# Mutating a nanobody against a DUF982 domain-containing protein from Hyphomicrobiales

Target sequence: MHTKMFDRPVYLRERKDLVLEITNLEDAIDFLEEWSKGDRDIIHDATLKTCYLAHDGHKPVQVARDALRSFAQKKGILVKAPAVLPWMIKAKPGGGRVHP

Starting nanobody (VHH): QVQLVESGGGLVQAGGSLRLSCAASGFTFSERNFGWYRQAPGKQRELVAAIKSDGDTYYADFVKGRFTISRGNAKNTVYLQMNSLSVEDTAVYYCATVERSPSGKRTYFYWGQGTQVTVSS

In silico complex, binder last:
């Protein structure tokens, strides 16, 4: 599966002390699919559909990114990106080292 | 678990100095990068300074040489020396570190609880 990257991340507040950074289309879809069934509305469903259209190549990836941002803004979870230098991130996304 | 605890804030007159500390635990401190952020009431949290595991540093433009970030690896502590403070520096200051999930799908920001800095004129 080819991961489609956003040109700018979307930052979401999960808890007081935890901010999520969504950097790609697959993570956006996973986030929206994990959204509570009882809270799904027309905005959620339209956003998810836009993300799937982008995944299928029918819309630009950045259209899906903007849709996710608008969803987060309307749900009150959008935060402004803390200015994160790329090197500030711990460098091991696939950190599957096996511990003894 | 990741824990960050800020201290050293307080009330200070304009032109004065404060030194903030961030005690860190729950990970290998020497391998992590850290940032100091601040948030004034009604405003969004903004990056002030950052320090890489190798000691390289970054400062936001508004710092203009007034602040110095440093790290004491033996004490698992990050510092922010703030000099020439002005009323515009009044904010809650937060220490942060950032990691990425093993799948690469999520990036997590860990924050401390913050320390208040109040600069009086």
């Amino acid at each position: 599966m080819h991961t489609k990257m956003f040109d700018r991340p979307v930052y979401l507040r999960e808890r007081k002390d935890l901010v999520l950074e969504i950097t790609n289309l697959e993570d956006a879809i996973d986030f929206l699919e994990e959204w509570s069934k009882g809270d799904r509305d027309i905005i959620h469903d339209a956003t998810l559909k836009t993300c799937y259209l982008a995944h299928d190549g029918h819309k630009p990836v950045q259209v899906a990114r903007d849709a996710l941002r608008s969803f987060a803004q309307k749900k009150g979870i959008l935060v402004k990106a803390p200015a994160v230098l790329p090197w500030m991130i711990k460098a091991k996304p696939g950190g599957g080292r096996v511990h003894p | 678990q990741v824990q960050l605890v800020e201290s050293g804030g307080g009330l200070v007159q304009a032109g004065g100095s404060l030194r903030l500390s961030c005690a860190a635990s729950g990970f290998t401190f020497s391998e992590r990068n850290f940032g100091w952020y601040r948030q004034a009431p009604g405003k969004q949290r903004e990056l002030v300074a950052a320090i890489k595991s190798d000691g390289d540093t970054y400062y936001a433009d508004f710092v203009k040489g007034r602040f110095t970030i440093s790290r004491g690896n033996a004490k698992n502590t990050v510092y922010l020396q703030m000099n020439s403070l002005s009323v515009e520096d009044t904010a809650v200051y937060y220490c942060a570190t950032v990691e990425r999930s093993p799948s690469g799908k999520r990036t997590y920001f860990y924050w401390g609880q913050g320390t208040q800095v109040t600069v009086s004129s």

The site has two main parts. The binder's CDR3 runs along the target's L18 to E21 strand and reaches its acidic D27, D30 and E34. The target's largely hydrophobic P82 to K90 stretch meets all three CDRs and some framework. Numbering is sequential along each chain, with no antibody scheme.

All structures and binding effects here come from computational prediction, so treat them as plausible guesses rather than measurements. Each candidate is compared with the parent sequence, meaning the best design so far.

## I51E+V98Y

Binder I51 in CDR2 only grazes target W87, while binder V98 in CDR3 rests on target I89 and pairs backbones with K90. I'd call I51E+V98Y a predicted loser for binding, so it is dropped. No reliable pose emerges. Either a charge at a normally inward-facing position or a bulky ring could be responsible.

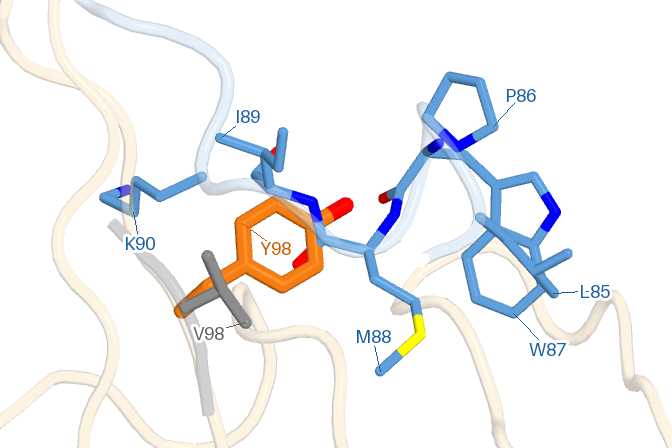
V98Y overlaid on the earlier pose near target L85 to K90, with the old side chain gray, the new one orange and target residues blue. In every panel, a dashed line is a polar contact in that particular model; the text counts only contacts that most of the models share.

## K105R

In CDR3, K105 touches target D27 and forms a salt bridge with D30. Binding-wise, the variant is predicted to be badly impaired, and lysine stays. The complex cannot be placed with confidence, which leaves the cost of this conservative swap unexplained.

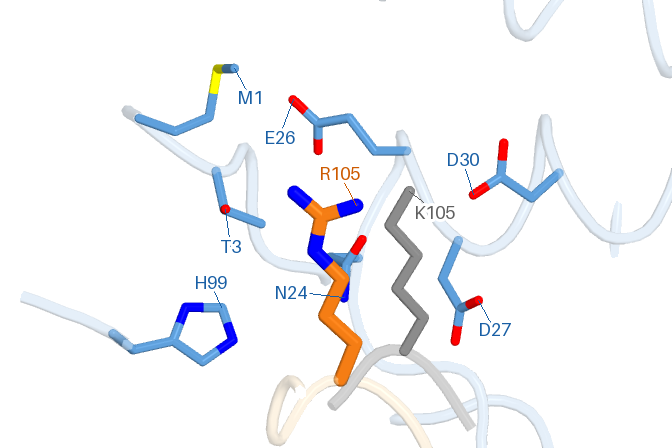
K105R with target residues including E26, D27 and D30.

## E99R

E99 in CDR3 just brushes target I89 and K90. The expected effect on affinity is strongly detrimental, and E99R is discarded. There is no trustworthy pose to inspect, though reversing a charge near a target lysine could introduce repulsion.

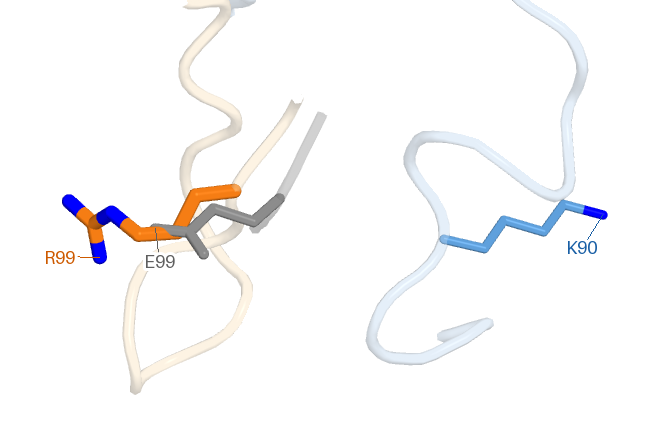
E99R beside target K90.

## S101R+Y108W

Within CDR3, S101 has no consistent target contact, and Y108 lies against target L18 and L20. The variant's modelled binding underperforms the parent sequence, so neither mutation is kept. Its pose is uncertain, and I can't divide the blame.

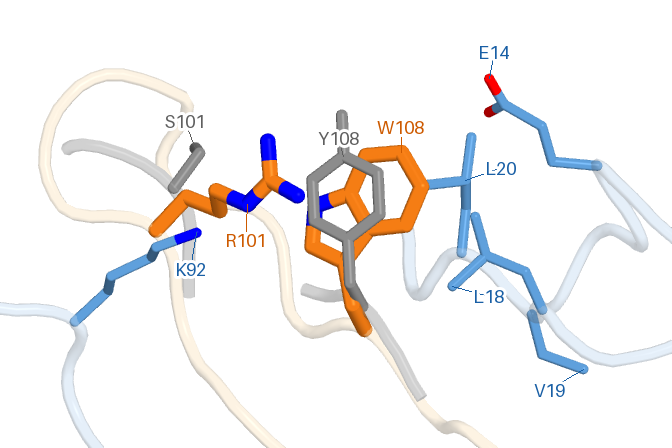
S101R+Y108W with target E14, L18, V19, L20 and K92.

## S53Y

S53 in CDR2 makes no lasting contact with the target. The S53Y variant gains predicted affinity and becomes the parent sequence.

The tyrosine reaches target A91 and K92. Nearby, binder E31 now touches target K92 and pairs backbones with it, while binder N33 hydrogen-bonds to the backbone of target K90. The larger side chain probably helps settle this loop against CDR1. That seems to outweigh losing binder V98's backbone bond to target K90 and binder K105's salt bridge to target D30.

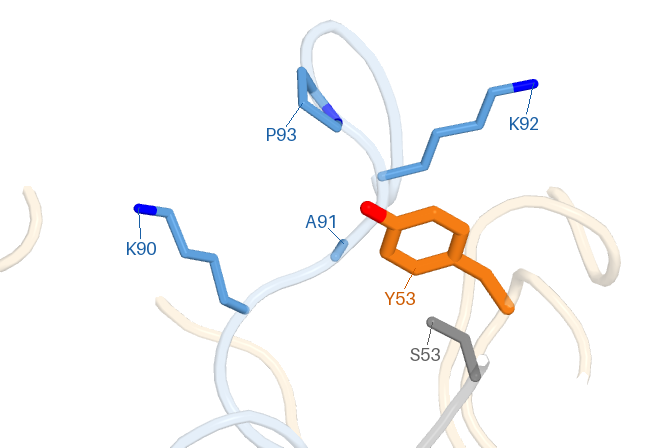
S53Y beside target K90, A91, K92 and P93.

## K105N+R106Q

Binder K105 now forms a salt bridge with target E26 and a backbone hydrogen bond to N24. Binder R106 touches target L20 and pairs with the charges of D27 and E34. I'd expect this pair to be a loser for binding, and it is set aside.

N105 makes a backbone hydrogen bond to target T23, and Q106 touches target D27, but neutral amides cannot replace salt bridges, which may explain the decline. Binder Y53 also loses target A91, and binder R45 approaches the like-charged target R13.

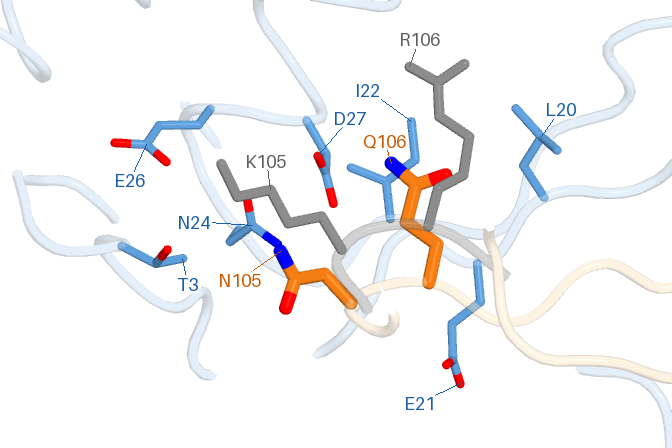
K105N+R106Q with target residues including L20, N24, E26 and D27.

## Y58I+R100I

Y58 in CDR2 leans on target L85, and R100 in CDR3 on target I89. Predicted binding is severely impaired, so the parent sequence stands. With no dependable pose, I can't say which mutation matters, but hydrophobic neighbours alone are evidently a poor guide to where isoleucine fits.

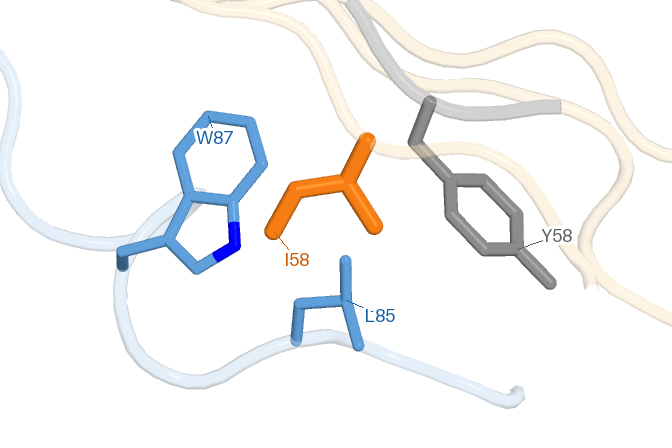
Y58I beside target L85 and W87.

## K52Y

K52 in CDR2 lies against target W87. The computed effect on affinity is very detrimental, and lysine is retained. The pose is unresolved; my guess is that a flexible lysine fits along the indole where a rigid ring cannot.

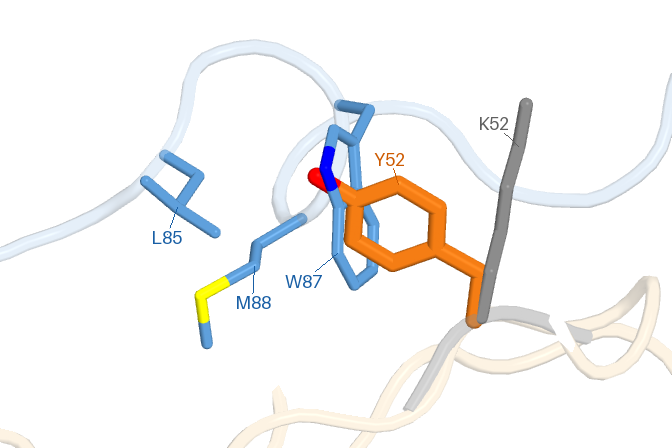
K52Y overlaid on the earlier pose, with target L85, W87 and M88.

## F109Y

F109 in CDR3 sits among target Y11, V19, P82 and V84, pairing backbones with V19. In prediction, F109Y binds less well than the parent sequence and is dropped.

Tyrosine keeps those contacts and adds a hydrogen bond to target E21, so the contacts don't explain the loss. Possibly, stripping water from a hydroxyl in this greasy patch costs more than the bond returns.

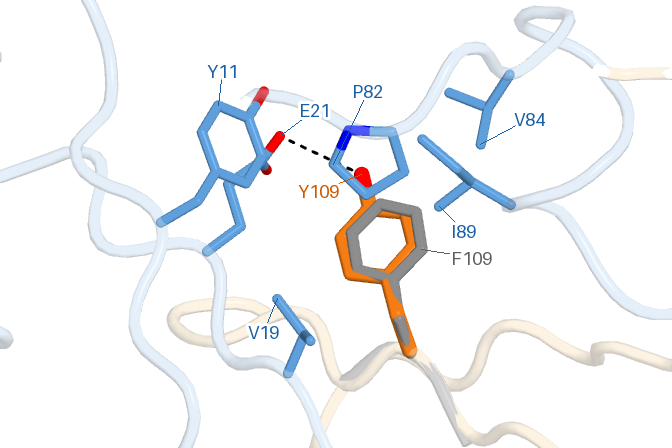
F109Y among target Y11, V19, E21, P82, V84 and I89.

## E31Y

E31 in CDR1 pairs backbones with target K92 and touches K92 and G95. The E31Y variant is expected to gain affinity, and the mutation joins S53Y in the parent sequence.

Tyrosine preserves those contacts and also covers target G94. Glycines leave the backbone exposed, which probably gives a flat ring a good surface to lie on. The gain comes despite binder R45 approaching the positive target R13.

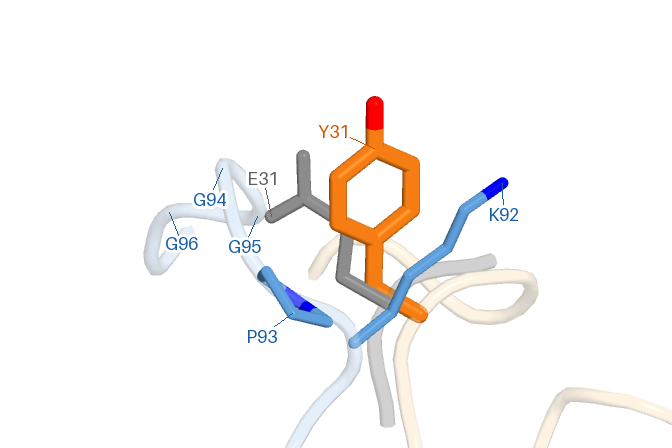
E31Y along the target loop from K92 to G96.

## Y58E+T107F

Binder Y58 touches target L85, while T107 in CDR3 holds target E21 through both backbone and side-chain hydrogen bonds. I'd call Y58E+T107F a predicted winner, and both mutations carry forward.

E58 still touches target L85 and now contacts and hydrogen-bonds to W87, whose indole NH suits a carboxylate. F107 nestles against target E21, P82, V84 and I89, and its backbone partner switches to V19. Binder Y37 picks up target A83, and binder V98 picks up target V84 and M88.

Binder R45 also leaves target R13, although the salt bridges from binder K105 to target E26 and binder R106 to target D27 disappear. Better filling of the hydrophobic patch is a plausible reason for the gain, but neither mutation is tested alone.

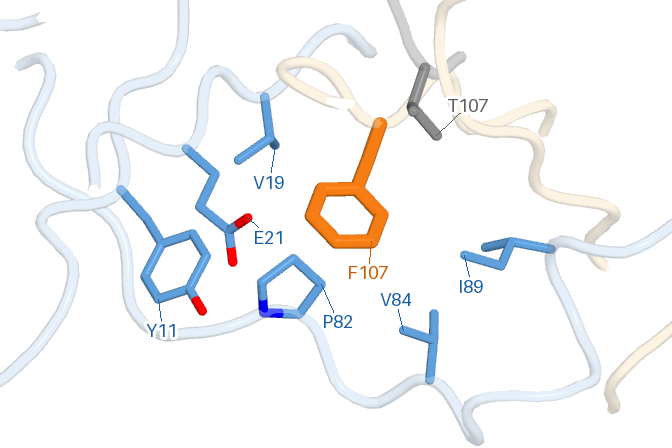
T107F, with the old binder overlaid on the new pose, among target Y11, V19, E21, P82, V84 and I89.

## Y31D

Binder Y31 now spans target K92, P93, G94 and G95. Binding-wise, Y31D is modelled as heavily impaired and is rejected. Aspartate keeps the backbone bond to target K92 but misses P93 and G94, suggesting that the ring's broad surface matters.

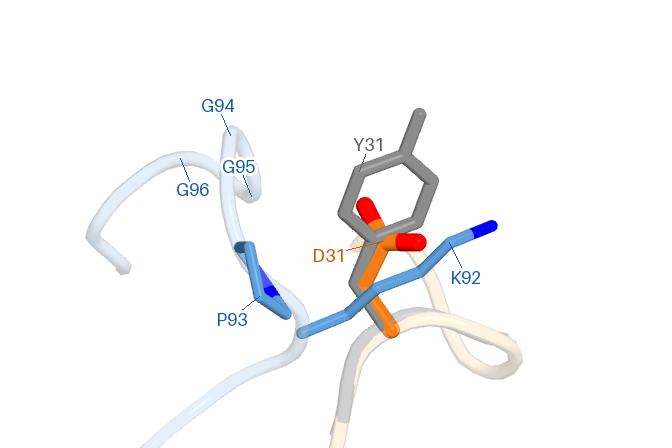
Y31D beside target K92 to G96.

## Y31E

This candidate returns the same loop-covering Y31 to its original glutamate. The predicted effect on affinity is strongly detrimental, so tyrosine stays.

Glutamate adds a hydrogen bond to the backbone of target G96, yet also leaves P93 and G94 uncovered, and binder R32 loses target V98. Both acidic replacements point to a loop that prefers an aromatic face, despite its lysine.

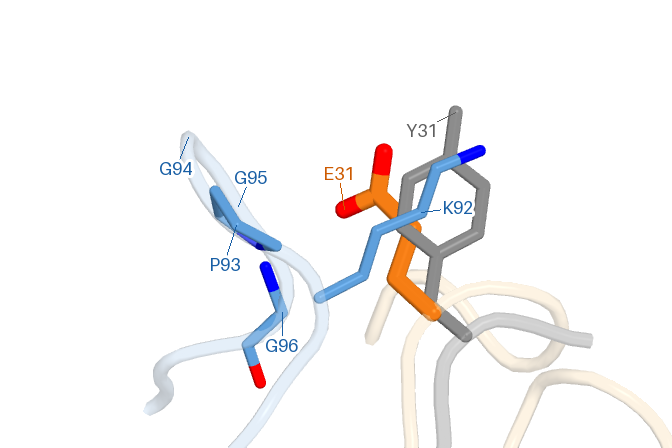
Y31E beside target K92 to G96.

## G35S+K105P

G35 in CDR1 skims target M88. Binder K105 now pairs backbones with target E21 and forms a salt bridge with D27. The variant's computed binding falls far below that of the parent sequence, and it is discarded.

S35 still hardly reaches target M88. P105 keeps the backbone bond and touches target L20, but gives up D27. Binder V98 loses target V84, and binder F107 loses target P82. The missing charge or a stiffer CDR3 could be responsible, though serine may contribute.

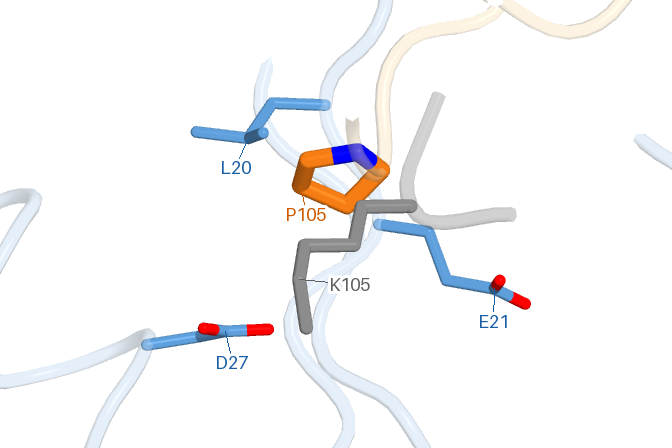
K105P with target L20, E21 and D27.

## K105R+Y108F

Binder K105 holds target E21 and D27, while binder Y108 touches target L18 and H99 and hydrogen-bonds to the latter. The variant is predicted to lose a great deal of affinity, so neither mutation is adopted.

Arginine preserves the salt bridge but loses the backbone bond to target E21. Phenylalanine keeps both neighbours without the hydrogen bond. Either loss could matter, and the earlier K105R result makes arginine a suspect.

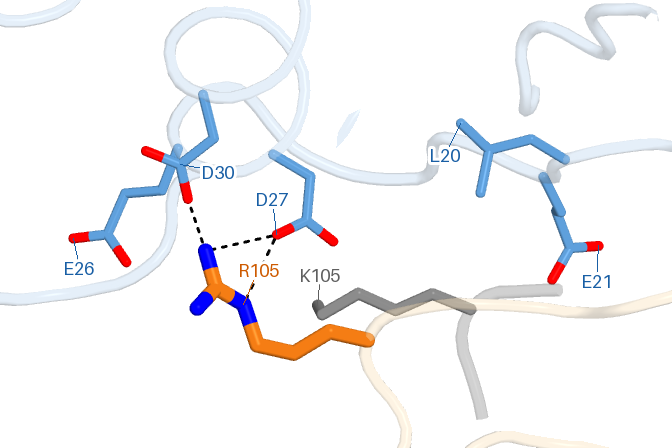
K105R with target L20, E21, E26, D27 and D30.

## Y53K

Binder Y53 rests on target A91 and K92. I'd call Y53K a heavy loser in predicted binding, and tyrosine remains.

Lysine finds no stable partner and the pose shifts. Binder Y31 loses its backbone bond to target K92, and binder V2 and F27 lose target V98. As with the original serine, the loop seems less well supported without the ring, and a positive charge near target K92 may add repulsion.

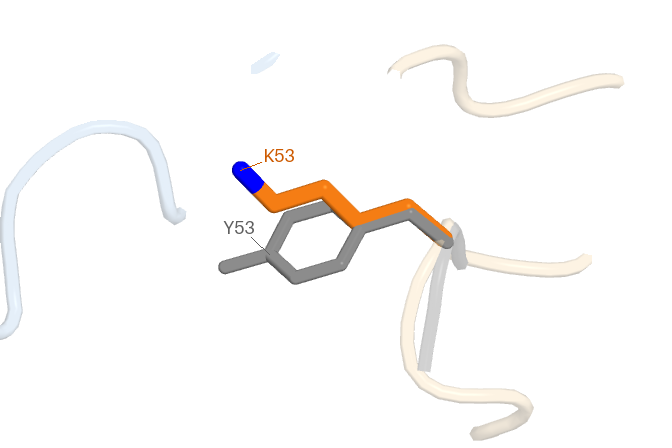
Y53K, with the old binder overlaid on the new pose.

## V98T

The binder's V98 sits against target V84, M88 and I89. Modelled binding is greatly impaired by V98T, so valine is kept.

Threonine still touches target I89 and hydrogen-bonds to the backbone of M88, but no longer packs against V84 or M88. Binder V2 and F27 lose the target's V98, and binder Y31 loses target G94. Threonine is about the size of valine, so polarity is the likely problem.

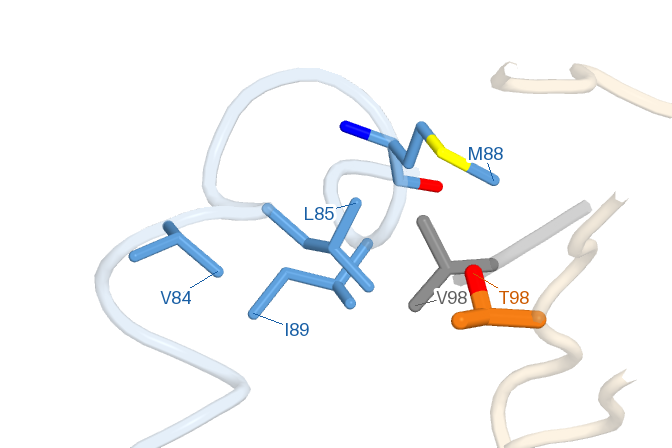
V98T among target V84, L85, M88 and I89.

## F109M

Binder F109 now touches target P82 and V84 and pairs backbones with D17. The expected effect on affinity is sharply detrimental, and F109M is dropped.

Methionine keeps only the backbone bond. Binder F107 gains target Y11 and V19, and binder R100 bonds to the backbone of target I89, but binder V2, F27 and R32 all lose target V98. A flexible chain apparently cannot stand in for the ring.

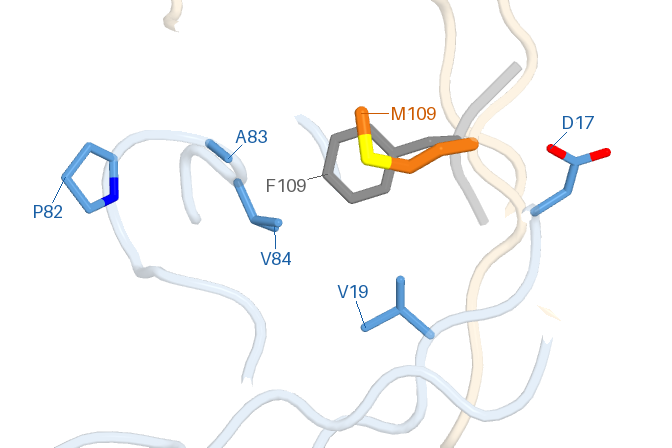
F109M with target D17, V19, P82, A83 and V84.

## The resulting design: E31Y+S53Y+Y58E+T107F

The best design overall has a confidently modelled interface and is predicted to bind far better than the starting nanobody.

Its sequence: QVQLVESGGGLVQAGGSLRLSCAASGFTFSYRNFGWYRQAPGKQRELVAAIKYDGDTEYADFVKGRFTISRGNAKNTVYLQMNSLSVEDTAVYYCATVERSPSGKRFYFYWGQGTQVTVSS

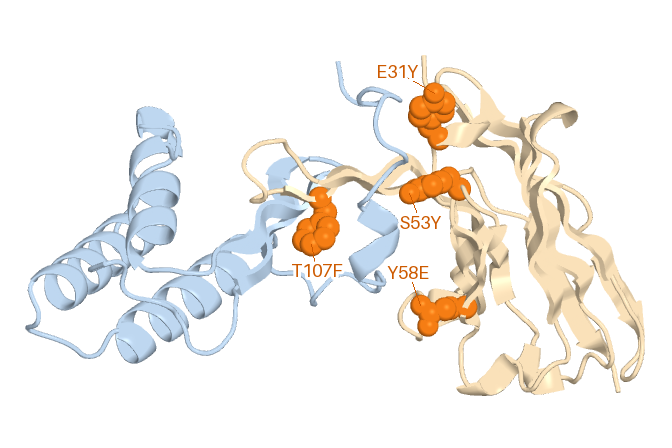
The whole final complex, with the target pale blue, the binder pale orange and the mutated side chains as orange spheres.

## What this target wants

The predictions favor aromatic cover for the target's A91 to G95 loop, supplied by binder Y31 and Y53. They also favor nonpolar side chains against target P82, V84, M88 and I89: a compact valine at binder position 98 and phenylalanine at 109. Binder F107 joins that patch and E58 hydrogen-bonds to target W87, though these two are supported only as a pair. Binder N33, Y37 and K52 complete the grip around target W87 and M88.

Along the target's D17 to E21 stretch, the favored CDR3 pairs backbones and keeps K105 and R106, which end up in salt bridges with target D27 and E14 respectively. Binder E99 and R100 likewise pair with target R97 and E21.

On the binder, the predictions argue against acids at 31, tyrosine at 52, lysine at 53, arginine at 99 and methionine at 109. Even the conservative K105R, V98T and F109Y lower predicted affinity, and the latter two do so while adding a hydrogen bond, so keep the side chains facing the hydrophobic patch nonpolar.